Mutating a nanobody against phospholipase D

The target is phospholipase D from Pseudomonadota, possibly a single domain of it: MIRIIGLAAALSVSCAAQAAPGVEVGFSPEGSARALVLQVIGEARRSIQVLAYAFQAQDVTEALVAAQRRGVEVRVVVDKDRNTGKASRAAMDFAVRNGVALRTNARFHLHHDKTIIVDVSTVQTGSFNFAPSAETKNSENVVVIREMPEVAARFLSHWQSRWSGGVPYRGQ

The starting nanobody has 116 residues: QLQLVESGGGLVQAGGSMRLSCAASGSISDQFNGWHRQAPGKQRELVAAILGDIRDTDDSVKGRFTISRDNTKNTVYLQMNSLKVEDTAVYYCARLGDEESFRFYWGQGTQVTVSS

The predicted pose of the binder on its target:
């Protein structure tokens, strides 16, 4: 039974044990890929780093902002040229206005990664762009590698290299 | 030829402080570095990590432990404050291996024992 505990509780109530090491998969358009992406973001406690090509999906962006509001440090790097359209600007403006640090990267032919790193331990990756078409129209695969710090560290080092080459996005 | 050498462990009373050091034989700039610990009968767990300006600290030690580095000395530190008996463990520093491997290079470990 989960109990709501006030701020004064010294016991970390948190959910039952964090997810055990393991691998989960999800697919579009069946819905399980979207569900896993949102679940991984929703479970974040300390940090999220995102690598993206298309960055447009409202539900994903709202989940990232909700994590930021919970005190999770959220940082996003996206492809520059793919995200000049109206849907991308709306998503990026909303994220930045709500405290998400976001950069665009133009150093490669395509910044084509679709990856979320959570709490330096869990990685979501696969074909799923953070866009409505990946949620409901395209054939997509998502893999979540849970609680594997060595794998997460490797992805985080990759993320850092793309983040350091990015340009801060200010909005509008 | 990368070598990682931990130091600073030992016996400390509950409520006390201790700083662990991990000296590397090569540059630590822009490298992932972490501190892990393994208590008796438990799995090794990541305690703190540093990469660029990212600092991460496990929830069990948040607010008490701080990871830092000195790039001029190629040394990563773990400052441990308000130590508890449950912090008793062997502490290992770790760095990522070569580019095509996700495996860590590990130090030999340093024992930290917190007495009540």
């Amino acid at each position: 039974m989960i109990r709501i505990i006030g701020l004064a509780a010294a016991l970390s109530v948190s959910c039952a044990a964090q997810a055990a090491p393991g691998v989960e998969v999800g697919f579009s358009p069946e819905g399980s890929a979207r569900a896993l992406v949102l679940q991984v973001i929703g479970e974040a406690r300390r940090s999220i780093q995102v690598l993206a090509y298309a960055f447009q999906a409202q539900d994903v962006t709202e989940a990232l902002v909700a994590a930021q509001r919970r005190g999770v440090e959220v940082r996003v790097v996206v492809d520059k040229d793919r995200n000049t359209g109206k849907a991308s600007r709306a998503a990026m403006d909303f994220a930045v206005r709500n405290g998400v640090a976001l950069r665009t990267n133009a150093r490669f032919h395509l910044h084509h990664d679709k990856t979320i790193i959570v709490d330096v331990s869990t990685v979501q990756t696969g074909s799923f762009n953070f866009a409505p078409s990946a949620e409901t129209k395209n054939s997509e695969n998502v893999v979540v590698i849970r609680e594997m710090p060595e794998v997460a560290a490797r992805f985080l080092s990759h993320w850092q290299s793309r983040w350091s080459g990015g340009v801060p996005y200010r909005g509008q | 030829q990368l070598q990682l050498v931990e130091s600073g462990g030992g016996l400390v009373q509950a409520g006390g402080s201790m700083r662990l050091s991990c000296a590397a034989s090569g540059s630590i700039s822009d490298q992932f570095n972490g501190w892990h610990r393994q208590a008796p009968g438990k799995q090794r767990e990541l305690v703190a990590a540093i990469l660029g300006d990212i600092r991460d600290t496990d929830d069990s030690v948040k607010g008490r432990f701080t990871i830092s580095r000195d790039n001029t000395k190629n040394t990563v530190y773990l400052q441990m404050n308000s130590l508890k008996v449950e912090d008793t463990a062997v502490y290992y520093c770790a760095r990522l291996g070569d580019e095509e491997s996700f495996r860590f290079y590990w130090g030999q470990g340093t024992q930290v024992t917190v007495s009540s």

The site combines a helical stretch of the target, from Pro149 to Trp163, with loop residues Arg45, Arg46, Asp119 and Val120 and neighboring strands that carry Arg75. The nanobody's CDR3 lies against target Glu150, Ala153 and Arg154, while its CDR2 reaches Leu156, Arg75 and Arg46. Numbering is sequential along each chain, not by an antibody scheme, and all mutations are in the nanobody. Structures and binding outcomes alike are predictions from a computer model, not measurements.

Candidate 1 carries R55T/D56Y/T57Y/F102A. In the starting nanobody, Asp56 forms a salt bridge with target Arg46, Thr57 makes a backbone hydrogen bond to that arginine, Phe102 rests on target Glu150 and Val151, and Arg55 has no stable partner. The combination is predicted to be strongly deleterious. Tyr56 lies against target Val120 and Pro149 without the salt bridge, Tyr57 only grazes Arg46, and Ala102 gives up the phenylalanine's packing. Weakening both loops at once may explain the loss.

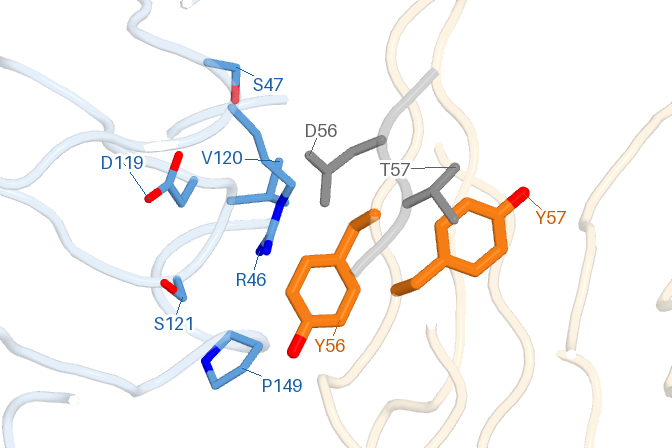
D56Y and T57Y near target Arg46, Val120 and Pro149, with old side chains gray, new ones orange and target residues blue. Throughout, dashed lines are the polar contacts of just the one model drawn; the discussion ignores those that don't recur across predictions.

Candidate 2 carries I54Q/T57E/F102N/F104R. Besides the contacts of Thr57 and Phe102, this involves those of Ile54 with target Leu156 and Trp159, and of Phe104 with target Pro149, Glu150 and Ala153. The calculation strongly disfavors the set. The nanobody cannot be placed reliably, so new contacts are unknown, but making three hydrophobic side chains polar plausibly removes much of its grip.

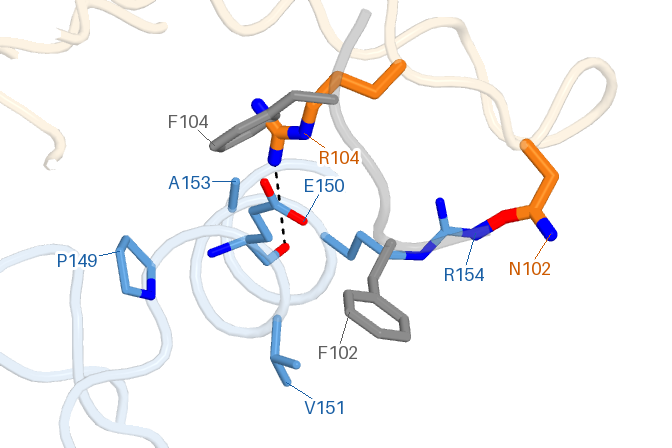
F104R and F102N beside target Pro149, Glu150, Val151 and Ala153.

Candidate 3 carries I54K/D58K. Ile54 sits against target Leu156 and Trp159, whereas Asp58 only brushes target Arg46. The pair is expected to reduce affinity sharply. No dependable binding geometry emerges. Two added positive charges probably suit this arginine-rich site poorly, especially when one replaces a hydrophobic contact.

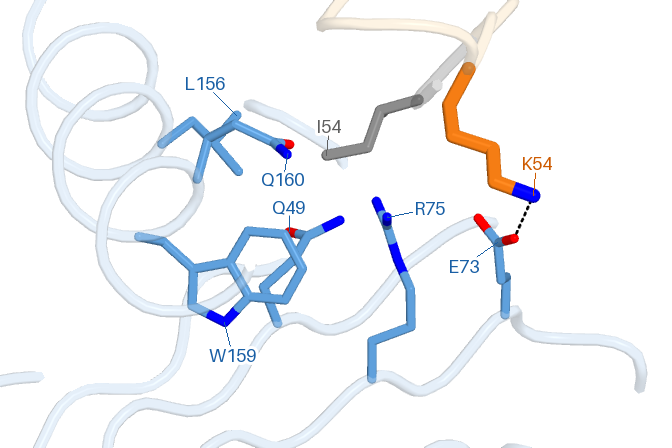
I54K among target Arg75, Leu156 and Trp159.

Candidate 4 carries L51Q/I54D/T57Y/F104K. Leu51 touches target Leu156 and Gln160, Ile54 and Phe104 lie along the same helix, and Thr57 bonds to target Arg46. This set is predicted to be highly deleterious, leaving the starting design as the current lead. The modelled placement is too uncertain to interpret, though the loss of three nonpolar contacts with the helix is a likely cause.

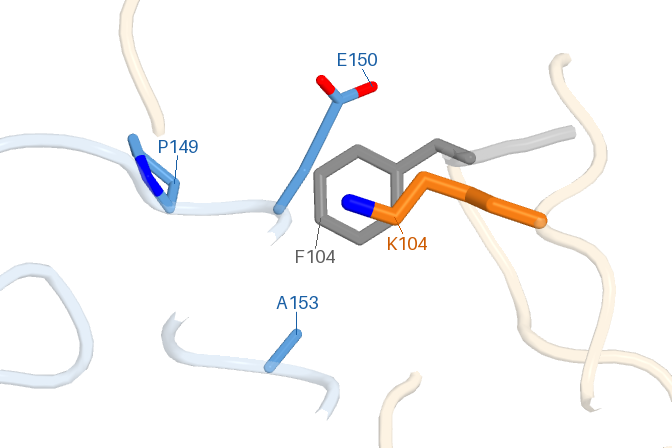
F104K overlaid on the earlier design's pose, near target Pro149, Glu150 and Ala153.

Candidate 5 carries D56Y/F102V. Asp56 pairs with target Arg46 and touches Val120, while Phe102 covers target Glu150 and Val151. The calculation favors this candidate, and it becomes the current lead. Tyr56 fits against target Arg46, Asp119 and Val120 and hydrogen bonds to the Asp119 backbone. Val102 keeps contact with target Glu150, and nanobody Thr57 gains another bond to Arg46. The tyrosine's broader packing may outweigh the lost salt bridge, but D56Y was also in candidate 1, so its companions matter.

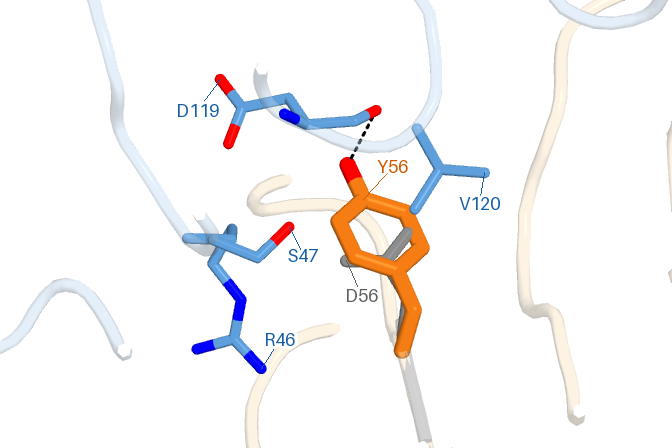
D56Y beside target Arg46, Ser47, Asp119 and Val120.

Candidate 6 carries I54F/T57Y/E99D/E100G. Ile54 contacts target Leu156 and Trp159, Thr57 bonds to target Arg46, Glu99 skims target Arg154, and Glu100 has no lasting contact. Together the mutations are expected to reduce affinity. Phe54 reaches target Ser47, Gln49, Val120 and Leu156, but Tyr57 hardly meets Arg46, and nanobody Tyr56 loses its bond to Asp119. A bulky ring at position 57 may unsettle its neighbor, although no mutation is isolated here.

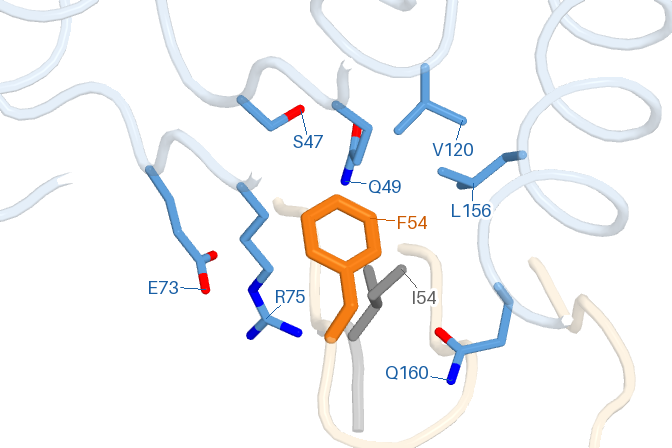
I54F among target Ser47, Gln49, Val120 and Leu156.

Candidate 7 carries G97Y/S101R. Both original residues make backbone hydrogen bonds to target Arg154. The predicted effect is strongly deleterious. Neither replacement holds a contact, the nanobody shifts on the target, and hydrogen bonds are lost as far away as CDR2. Small residues here probably let CDR3 adopt the shape that presents its backbone to the arginine.

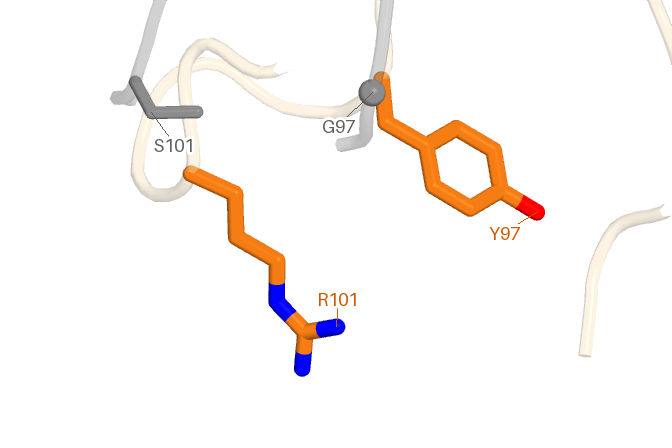
S101R and G97Y, with the old binder overlaid on the new pose and no target residue near enough to draw.

Candidate 8 carries E99D/E100D, shortening each acidic side chain by one carbon. Glu99 has only marginal contact with target Arg154, and Glu100 has no regular partner. The change is predicted to be beneficial and is carried forward. Asp99 makes both a salt bridge and a backbone hydrogen bond with Arg154, which nanobody Val102 now also touches. Asp100 remains peripheral, so better placement of the charge at position 99 is the likelier explanation.

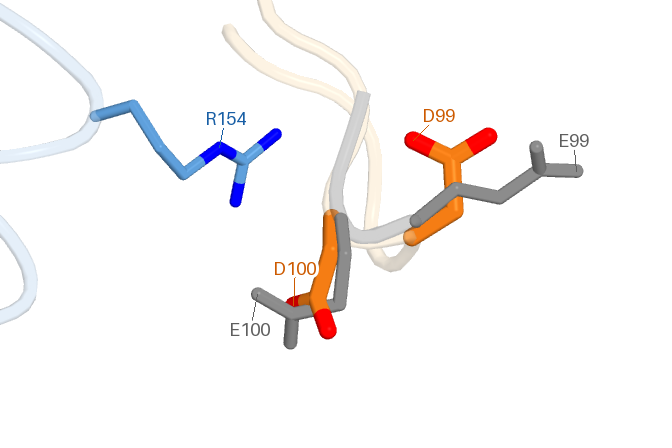
E99D and E100D beside target Arg154.

Candidate 9 carries S29L/Q31T/T57Y/V102A. Ser29 and Gln31 in CDR1 make no consistent contact, Thr57 bonds to target Arg46, and Val102 rests on target Glu150, Val151 and Arg154. A large reduction in affinity is expected. The new CDR1 residues remain unengaged, Tyr57 loses the threonine's bonds, and Ala102 offers only a backbone bond to Arg154. As in candidate 1, alanine may be too small at 102 and tyrosine awkward at 57.

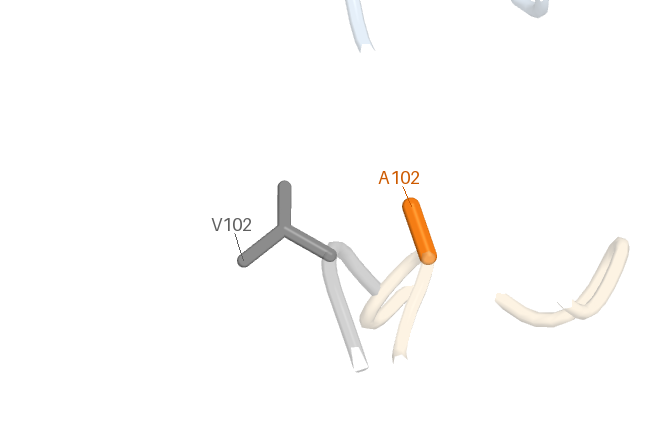
V102A, with the old binder overlaid on the new pose and no target residue within drawing range.

Candidate 10 carries Y56E/D58Q. Tyr56 lies against target Arg46, Asp119 and Val120, and Asp58 is at the fringe of Arg46. The pair is disfavored by the calculation. Glu56 forms a salt bridge with Arg46 and a hydrogen bond to target Ser47, yet it sits close to the negative Asp119, and nanobody Thr57 loses its bonds. Repulsion may offset the new attraction, a reason to check every neighbor of an added charge.

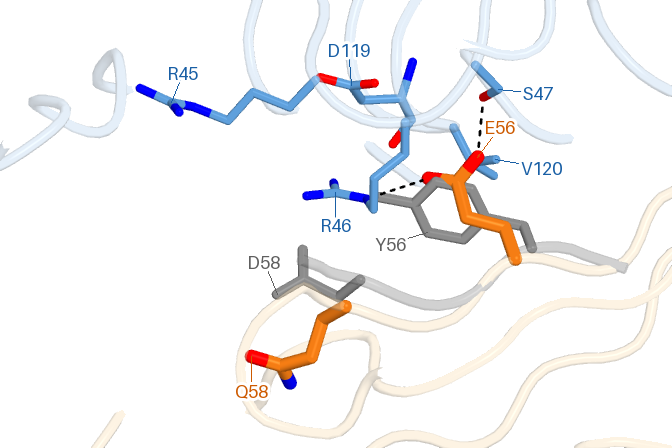
Y56E and D58Q near target Arg46, Ser47 and Asp119.

Candidate 11 carries D53Q/I54L/Y56Q/T57D. Asp53 forms a salt bridge with target Arg75, Ile54 touches target Leu156 and Trp159, and Tyr56 and Thr57 both engage target Arg46. These mutations are predicted to be severely deleterious. Gln53 loses Arg75, Leu54 retains only Leu156, and Gln56 no longer reaches target Asp119. Asp57 gains a salt bridge with Arg46, apparently too little to compensate for losses across CDR2.

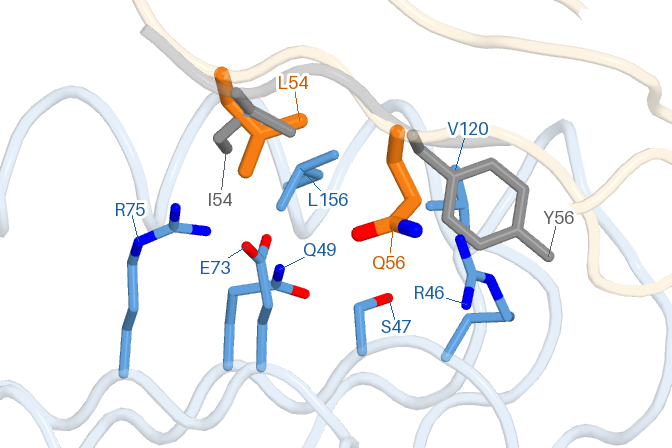
Y56Q and I54L among target Arg46, Ser47, Val120 and Leu156.

Candidate 12 carries I54Q/V102Y. Ile54 meets the target helix at Leu156 and Trp159, and Val102 meets it at Glu150, Val151 and Arg154. The calculation heavily disfavors the pair and yields no trustworthy arrangement of the complex. Every polar replacement at 54 has accompanied a large loss, suggesting a need for hydrophobicity, though Tyr102 may contribute.

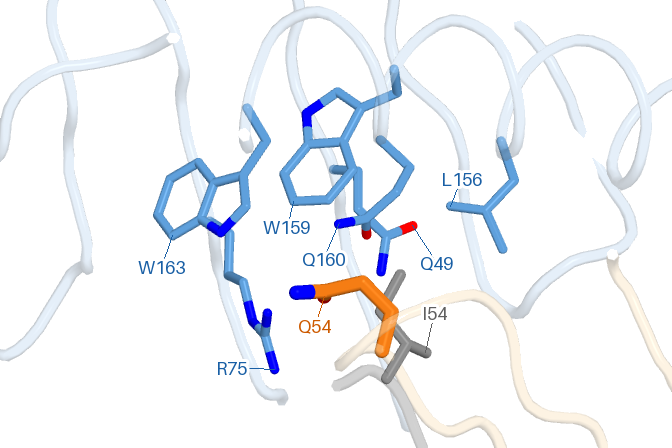
I54Q overlaid on the earlier design's pose, near target Arg75, Leu156 and Trp159.

Candidate 13 carries N33M/L51I/I54F/T57L. Asn33 has no stable contact, Leu51 touches target Leu156, Ser157 and Gln160, Ile54 touches target Leu156 and Trp159, and Thr57 bonds to target Arg46. The set is expected to enhance affinity and becomes the current lead. Phe54 spreads across target Ser47, Gln49, Glu73, Arg75, Val120 and Leu156, while Ile51 keeps the leucine's partners and Met33 stays unengaged. The ring's wider packing may drive the gain, although it did not rescue candidate 6. The hydrogen bonds at 57 and the salt bridge of nanobody Asp99 disappear, so neither seems essential.

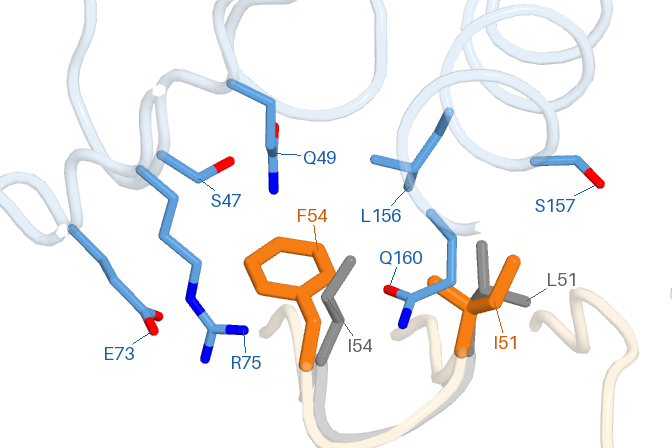
I54F and L51I among target Gln49, Glu73, Arg75, Leu156 and Gln160.

Candidate 14 carries L96K/S101D. Leu96 lies on target Ala153 and Arg154, and Ser101 makes a backbone bond to that arginine. Affinity is expected to fall steeply. Asp101 preserves the bond, but Lys96 trades Ala153 for target Ser157, and nanobody Gly97 and Asp99 lose their bonds to Arg154. A positive charge beside the arginine probably disrupts the loop around it.

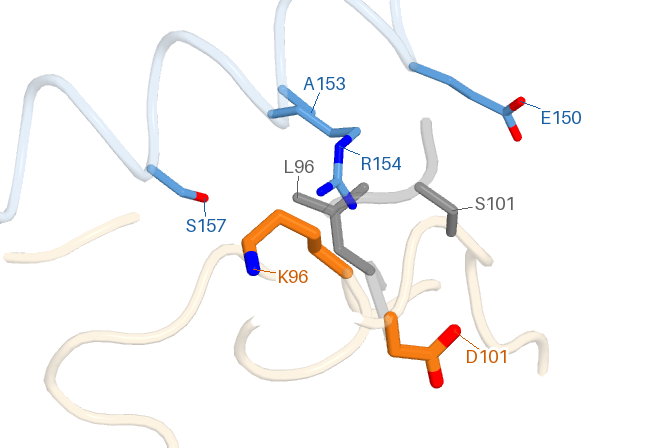
L96K and S101D near target Ala153, Arg154 and Ser157.

Candidate 15 carries I51L/D53E/L57Y/D100G. Ile51 rests on the target helix, Asp53 pairs with target Arg75, and Leu57 and Asp100 lightly touch target Arg46 and Arg154, respectively. The combination is strongly disfavored by the calculation. Glu53 fails to keep the salt bridge, and nanobody Phe54 loses target Glu73 and Arg75. Side-chain length at 53 may matter as much as charge, though Tyr57 is again a suspect.

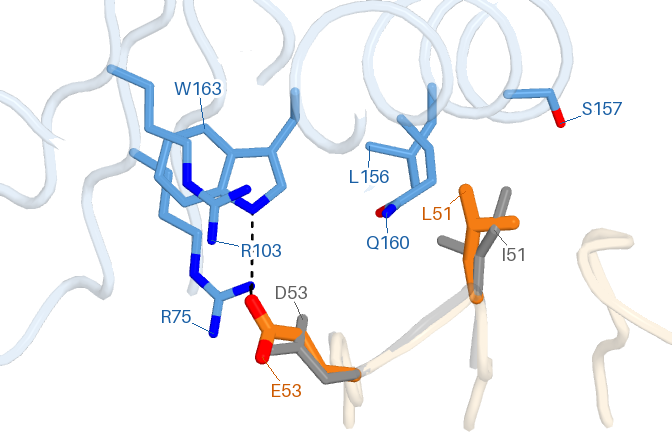
I51L and D53E near target Arg75, Leu156, Ser157 and Gln160.

Candidate 16 carries L57N/D58E/D99E/F104L. Leu57 and Asp58 graze target Arg46, Asp99 makes a backbone bond to target Arg154, and Phe104 covers target Pro149, Glu150 and Ala153. The mutations are predicted to be deleterious, so the current lead stands. Asn57 gains a backbone bond to Arg46 and Glu99 keeps the one to Arg154, but Leu104 reaches only Glu150. Losing the ring's coverage is the most apparent cost.

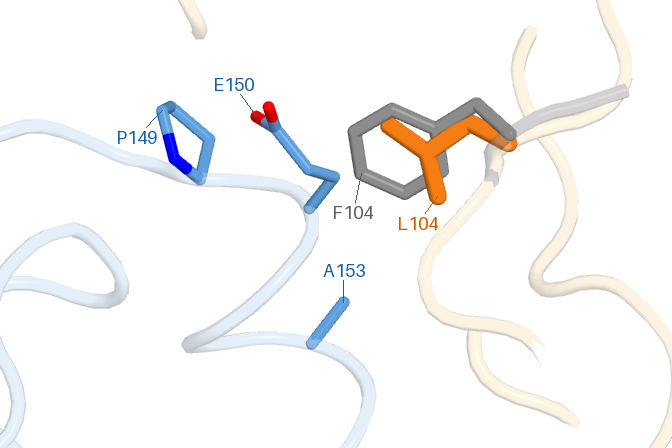
F104L beside target Pro149, Glu150 and Ala153.

The best design overall is candidate 13, which accumulates N33M/L51I/I54F/D56Y/T57L/E99D/E100D/F102V. Its interface is modelled with confidence, and the calculation favors it over the start by a wide margin.

Its sequence is: QLQLVESGGGLVQAGGSMRLSCAASGSISDQFMGWHRQAPGKQRELVAAIIGDFRYLDDSVKGRFTISRDNTKNTVYLQMNSLKVEDTAVYYCARLGDDDSVRFYWGQGTQVTVSS

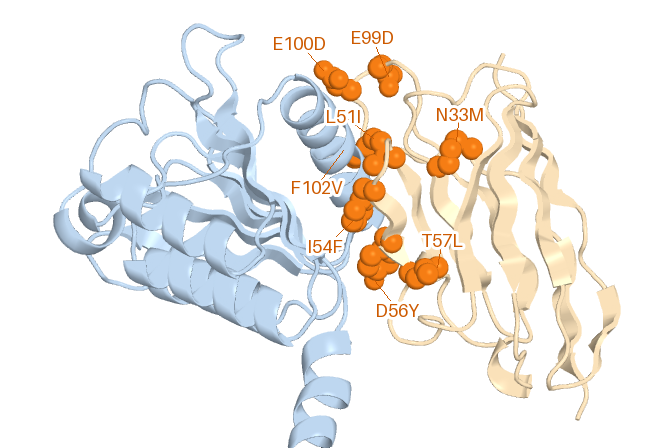
The final complex, with the target pale blue, the nanobody pale orange and side chains that differ from the start as orange spheres.

Against this target, the predictions favor hydrophobic coverage of the helix from Pro149 to Gln160, supplied by nanobody Phe32, Ile51, Leu96, Val102 and Phe104. In CDR2 they favor aromatic rings at 54, spanning target Leu156 and the adjacent strands, and at 56, against target Arg46, Asp119 and Val120. The target's arginines take polar partners: nanobody Asp53 pairs with Arg75, Asp59 pairs with Arg46, and the compact Gly97, Asp99 and Ser101 hold Arg154 through backbone hydrogen bonds.

The predictions disfavor candidates with polar residues at nanobody positions 54 or 104, reduced packing from Ala102 or Leu104, lysine at 96, bulky residues at 97 and 101, tyrosine at 57, or a replacement for Asp53. Because every candidate combines mutations, these preferences are inferences about each position.